The target was a thioredoxin domain-containing protein from Mycoplasmatota.

Target sequence: METIKSYEQFEKIVKKELIILIAKTRDCVVCNPLSNKLNEFMKEYKSIPHYQVYLEEIPLFQGQHLVFTVPTILVFSEGKEILRESRFIDFNKIQRLFDIYLN

Starting minibinder sequence: QVSNRTLVRKARDVLEDGEPAEIEARDEEQAQARFLLFAEIMAIMGATALTPPGPDSRELRFRYAGRRFVVETRRDGDRVSLRAYAVDQ

Predicted starting complex, target first:
């Protein structure tokens, strides 16, 4: 899974038609299992790029996108956030959105 | 021809920006199919349906971020369209 290293990099990536990312921290116990689940899930959606962000490494991302809990999954379309899942992340909802988008 | 990607973009713009959408359909069958799909997309994006859909529903109402929205099908003569818009209180 590609890691976004700067807010400038994110600003370029987010302009794509559709992206998904997981916001996490290095001391988050549940974040790694969820990242692994996202990686496995994205095998069915190879045309949609996926990324991770470590919030302590890009503090501007946390403030600009109001991400105050981890893990958080965000979907962006052409620069705009269109889906956010925290705490009880519903992969069925993400799957349905991607199936609609790709069909 | 209107793609599902266009429906996703328009639902995004309706909910986030209040930009009204009108999407012409070929016939009633296509209008109904697009209506149901658009409503599902809005729900996926976090809008809460205020009215349950029925088998012949032509209108659904939603709440999102403190605002209210309508998604409907409309026939005007020979033309059929899907419409979605914010509703002022």
């Amino acid at each position: 899974m590609e890691t976004i290293k700067s807010y400038e990099q994110f600003e370029k990536i987010v302009k794509k038609e559709l992206i998904i990312l997981i916001a996490k921290t290095r001391d988050c116990v549940v974040c790694n299992p969820l990242s692994n689940k996202l990686n496995e899930f994205m095998k069915e959606y190879k045309s949609i790029p996926h990324y991770q962000v470590y919030l302590e490494e890009i503090p501007l991302f946390q403030g600009q996108h109001l991400v105050f809990t981890v893990p958080t999954i965000l979907v962006f379309s052409e620069g705009k956030e269109i889906l956010r899942e925290s705490r009880f992340i519903d992969f069925n909802k993400i799957q349905r959105l991607f199936d609609i988008y790709l069909n | 021809q209107v793609s599902n990607r266009t429906l996703v973009r328009k639902a995004r713009d309706v909910l986030e920006d209040g930009e009204p959408a009108e999407i012409e359909a070929r016939d009633e069958e296509q209008a109904q199919a697009r209506f149901l799909l658009f409503a599902e997309i809005m729900a996926i994006m976090g809008a809460t349906a205020l009215t349950p859909p029925g088998p012949d529903s032509r209108e659904l109402r939603f709440r999102y971020a403190g605002r209210r929205f309508v998604v409907e099908t409309r026939r005007d003569g020979d033309r059929v369209s899907l419409r979605a818009y914010a509703v002022d209180q």

All structures and effects on binding described here were computed by a structure prediction model and should be read as plausible estimates, not measurements.

Binding to the target was examined for the M45L mutant, and the predicted result was a loss relative to the starting design. Methionine and leucine at this helix 2 position both rested against target I82, and in the mutant binder V8 also met target L97. These contacts did not explain the loss. The starting design remained the current lead.

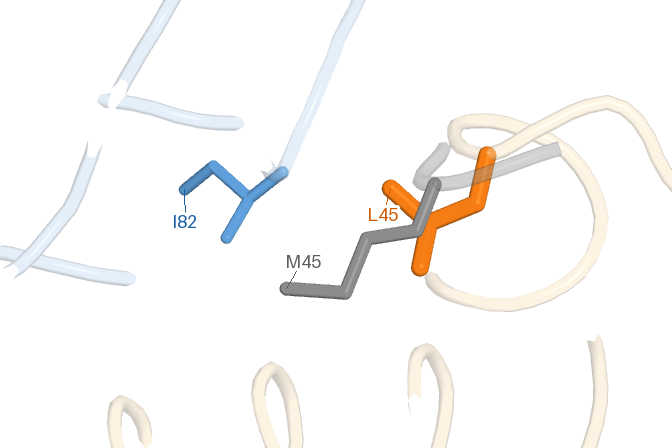
Close-up of M45L beside target I82, with the old side chain in gray, the new one in orange and the target residue in blue. Each close-up shows one of several predicted models, with close polar atoms joined by dashes; the text goes by what most predictions agree on, which may be fewer bonds.

In terms of predicted binding, D76A was neither a gain nor a loss relative to the current lead. Binder position 76, on strand 3, had no persistent contact with the target as either aspartate or alanine, which probably explained why removing the charge mattered little. The substitution was not kept.

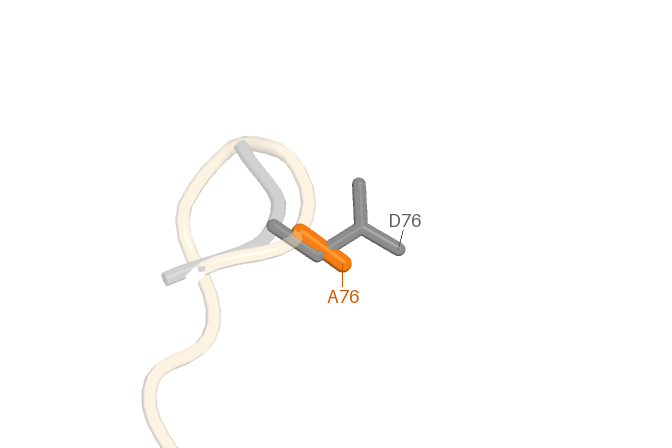
Close-up of D76A, with no target residue near enough to be drawn.

The expected effect of L37Y on affinity was strongly detrimental. Binder L37, in helix 2, lay against target I100, as did the tyrosine that replaced it. Since the contact survived, the cause was not evident, although a rigid ring with a polar hydroxyl may have suited this aliphatic surface less well than leucine.

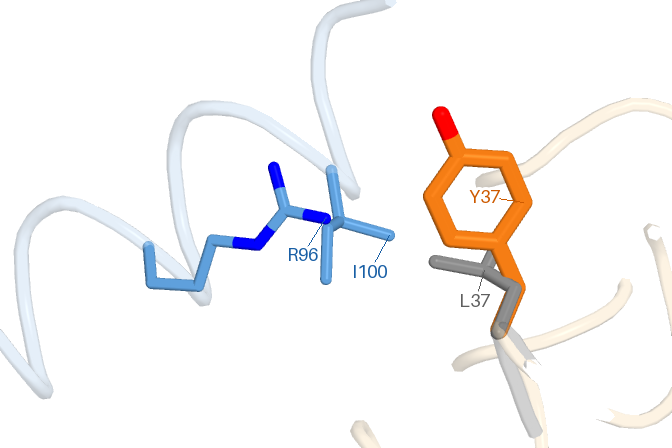
Close-up of L37Y with target R96 and I100.

When binding was modelled for R5N, the result was a loss relative to the current lead. Binder R5, in helix 1, formed a salt bridge with target E17 and leaned on target Y101. The shorter, neutral asparagine retained only the Y101 contact. Giving up the charge pair with nothing in return may have contributed, at least in this sequence background.

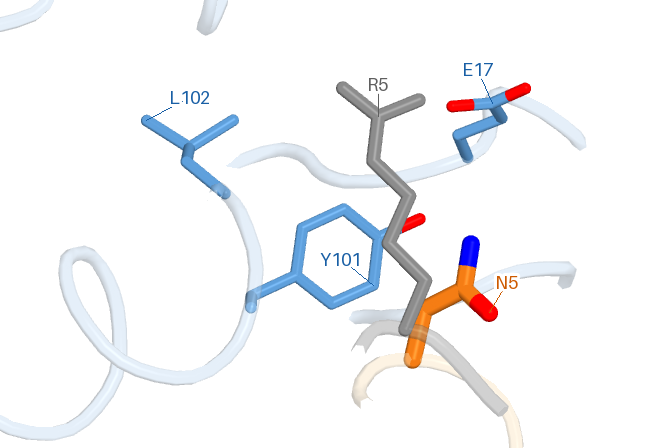
Close-up of R5N with target E17, Y101 and L102.

For computed binding, E40D was a step backward from the current lead. Binder E40, in helix 2, both lay along target R96 and formed a salt bridge with it. Aspartate, shorter by a methylene group, preserved the salt bridge but not the packing, suggesting that reach mattered here as well as charge.

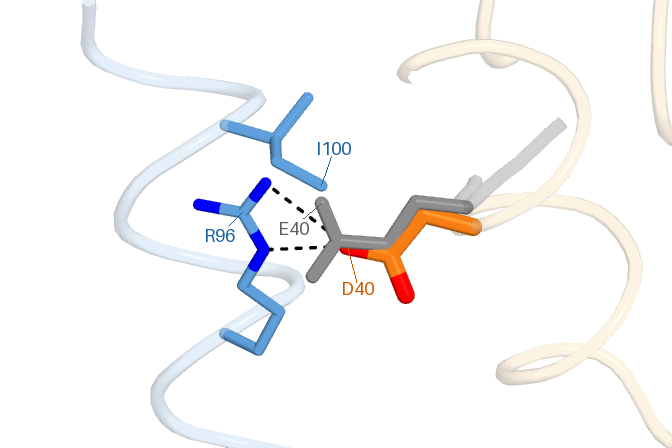
Close-up of E40D with target R96 and I100.

The predicted effect of R5H on affinity was severely detrimental. Like asparagine, histidine stayed in contact with target Y101 but lost the salt bridge that arginine made to target E17, as might be expected of a shorter and mostly uncharged side chain. The contacts did not show why it fared worse than asparagine.

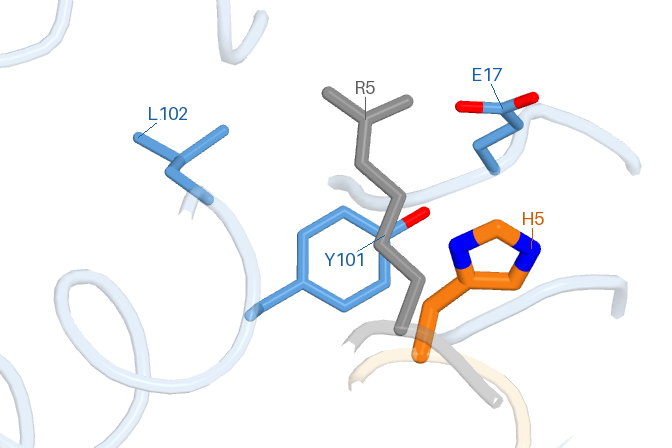
Close-up of R5H with target E17, Y101 and L102.

Binding was next examined for E40L, and the prediction was a large loss relative to the current lead. Leucine gave up both the salt bridge and the packing that glutamate made with target R96, and touched target I100 instead. The new hydrophobic contact apparently could not replace an acidic partner for R96, consistent with the smaller penalty for aspartate.

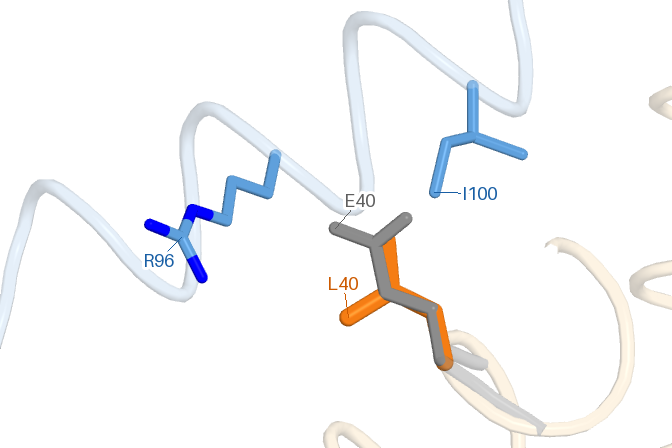
Close-up of E40L with target R96 and I100.

In terms of modelled binding, L37G was a large step backward from the current lead. Removing the leucine side chain abolished its contact with target I100, and glycine made no lasting contact of its own. Reduced hydrophobic burial was a likely cause, perhaps compounded by the tendency of glycine to destabilize helices.

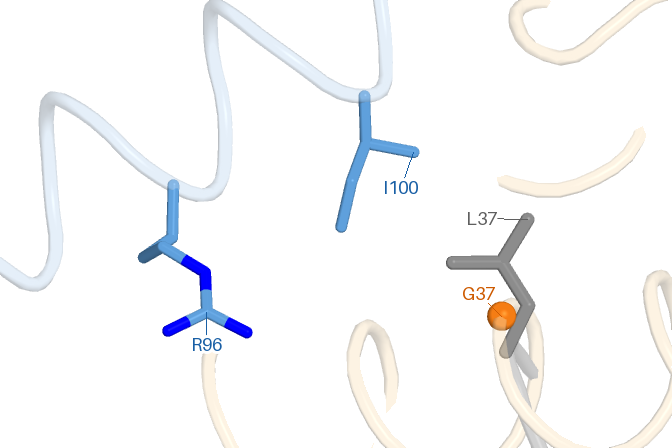
Close-up of L37G with target R96 and I100.

The expected effect of V8I on affinity was beneficial. Binder V8, in helix 1, only grazed target I82, L97 and I100, whereas isoleucine settled against target L97, I100 and Y101. The extra carbon probably filled space that valine had left open over this hydrophobic face of the target helix, while preserving a branched aliphatic shape. The V8I mutant became the current lead.

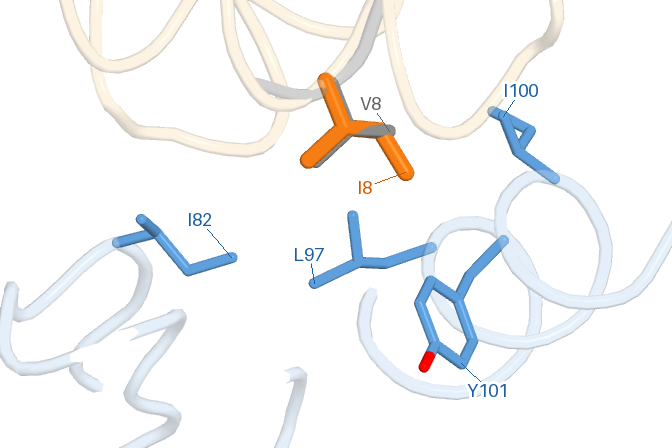
Close-up of V8I with target I82, L97, I100 and Y101.

Binding was computed for I41N in the V8I background, and the result was a large loss. Binder I41, in helix 2, had been seated against target I100. The mutant could not be placed reliably on the target, so its contacts were unknown. A polar amide in this nonpolar setting may have disrupted the interface or the packing of the binder itself.

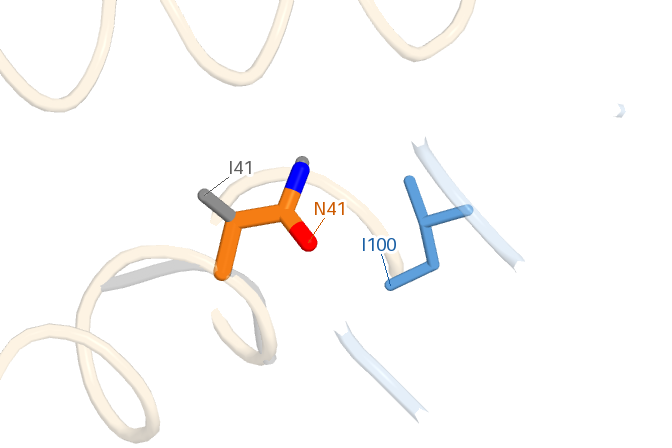
Close-up of I41N with target I100, the mutant superimposed on the pose of the earlier design.

In terms of predicted binding, E16L was an improvement over the current lead. Binder E16, in helix 1, made only marginal contact with target E81, another acidic residue, while leucine lay against target K80. The gain may have come from covering the aliphatic stem of that lysine, from removing a negative charge near E81, or from both. The substitution was carried forward, making V8I/E16L the current lead.

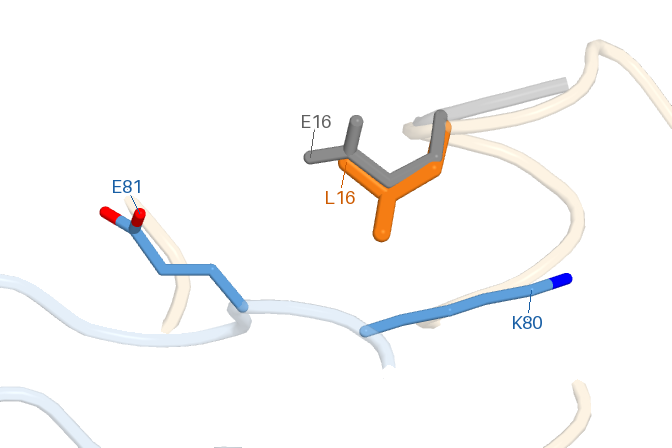
Close-up of E16L with target K80 and E81.

The computed effect of I8F on affinity was strongly detrimental. Phenylalanine kept the contacts of isoleucine with target L97 and Y101 but exchanged target I100 for I82. Elsewhere, binder N4 gained a contact with target N103, and binder R12 lost its hydrogen bond to the backbone of target S77. The ring was probably too bulky for the site and may have shifted helix 1 against the target.

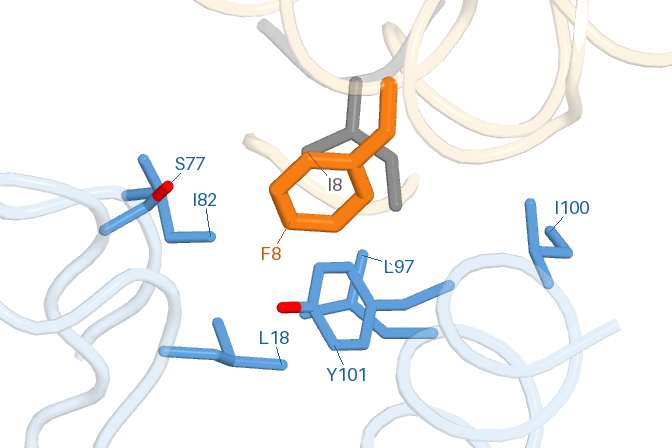
Close-up of I8F with target L18, S77, I82, L97, I100 and Y101.

When binding was examined for R5V, the predicted result was parity with the current lead. In this background, binder R5 formed a hydrogen bond to the backbone of target Y101, besides resting on that residue and pairing with target E17. Valine kept only the nonpolar contact with Y101. The salt bridge thus appeared dispensable here, either because a hydrophobic side chain suited Y101 better than asparagine or histidine had, or because V8I/E16L made the design more tolerant. Arginine was retained.

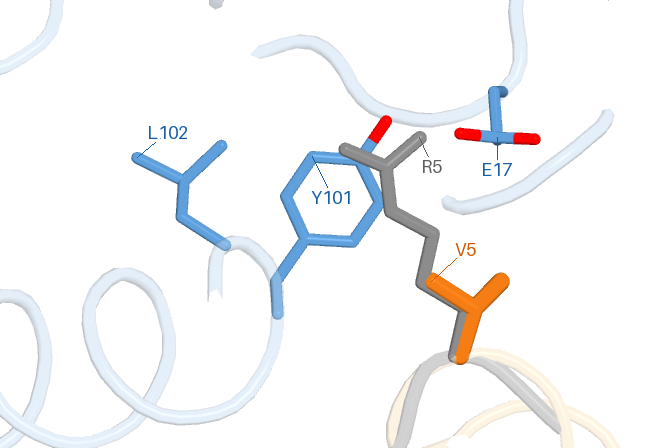
Close-up of R5V with target E17, Y101 and L102.

For modelled binding, R12H was a major step backward from the current lead. Binder R12, in helix 1, made hydrogen bonds to the side chain and backbone of target S77 and a salt bridge with target E78. It also lay across target I82 and K80, despite the like charge of the lysine. Histidine preserved only that packing. The salt bridges from binder R9 to target E17 and from binder D17 to target K80 also disappeared, along with the contact between binder L16 and target K80. The long arginine side chain therefore seemed to anchor much of the helix.

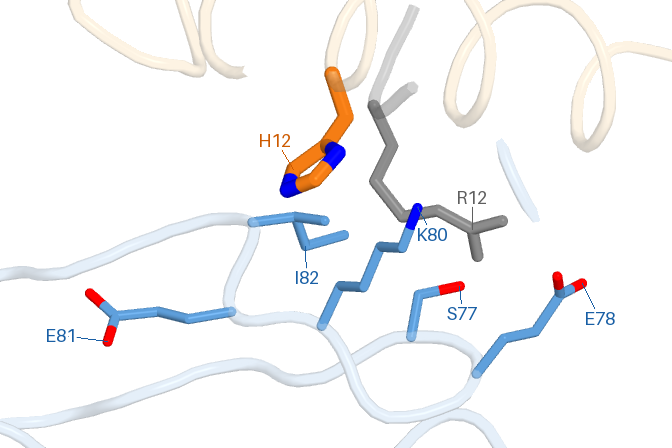
Close-up of R12H with target S77, E78, K80, E81 and I82.

For R5Y, no appreciable effect on affinity was expected. Tyrosine lacked the salt bridge of arginine to target E17 and its hydrogen bond to the Y101 backbone. It nestled among target E17, E78 and Y101, forming hydrogen bonds to target S77, E78 and the E17 backbone. Meanwhile, binder R9 lost its salt bridges to target E17 and E78. The new interactions plausibly just offset the lost ones, and the substitution was not adopted.

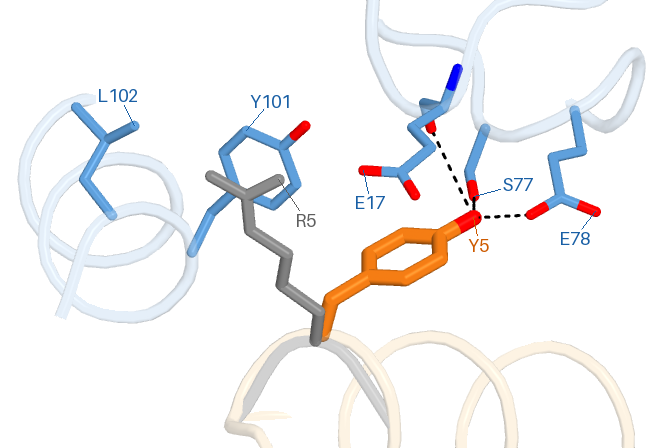
Close-up of R5Y with target E17, S77, E78, Y101 and L102.

Binding was examined again for M45L, now in the V8I/E16L background, and the predicted result was parity with the current lead. As before, both methionine and leucine contacted target I82. The contacts did not reveal why a substitution that had set back the starting design was tolerated here. Methionine was kept.

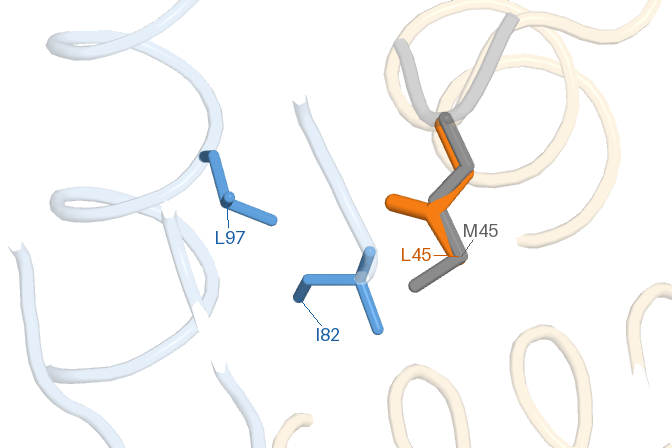
Close-up of M45L with target I82 and L97.

In terms of predicted binding, L16Q was neither a gain nor a loss relative to the current lead. Glutamine traded the contact of leucine with target K80 for a hydrogen bond to the backbone of target E81. The similar performance of these uncharged residues suggested that the benefit of E16L owed something to removing the negative charge, although each may simply have offered a contact of comparable value. Leucine was retained.

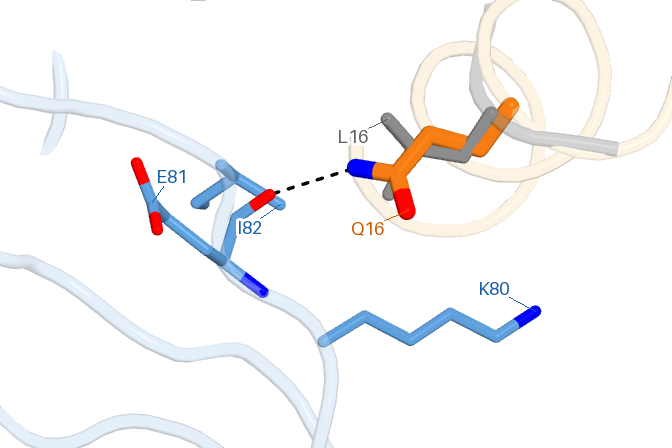
Close-up of L16Q with target K80, E81 and I82.

The best design overall was V8I/E16L, which was predicted to bind far better than the starting design and had a confidently modelled interface.

Final minibinder sequence: QVSNRTLIRKARDVLLDGEPAEIEARDEEQAQARFLLFAEIMAIMGATALTPPGPDSRELRFRYAGRRFVVETRRDGDRVSLRAYAVDQ

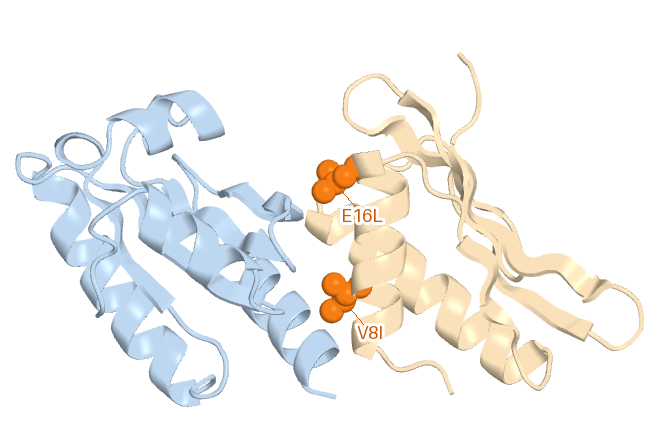
The final complex, with the target in pale blue, the binder in pale orange and the side chains changed by V8I/E16L as orange spheres.

Taken together, the predictions favored a binder that covered target L97, I100 and Y101 with medium-sized aliphatic side chains. Isoleucine served best at binder position 8, where valine seemed too small and phenylalanine too large. Binder L37 and I41 both met target I100, and tyrosine or glycine at 37 and asparagine at 41 were strongly disfavored. At binder position 45, beside target I82, leucine never improved on methionine. Binder N4, against target I100, and binder I44, against target K93, R96 and L97, completed this region but were not varied.

Around that hydrophobic patch, the predictions favored long charged side chains: arginine at binder position 12 for target S77 and E78, and glutamate at binder position 40 for target R96. Every replacement tried at these positions was costly. Binder R9 paired with target E17 and E78, and binder D13 and D17 with target K80, although their importance was not tested directly. At binder position 16, near target E81, uncharged leucine or glutamine was preferable to glutamate. Binder position 5 accepted arginine, valine or tyrosine against target Y101 in the improved design, whereas asparagine and histidine, tried only in the starting design, were disfavored.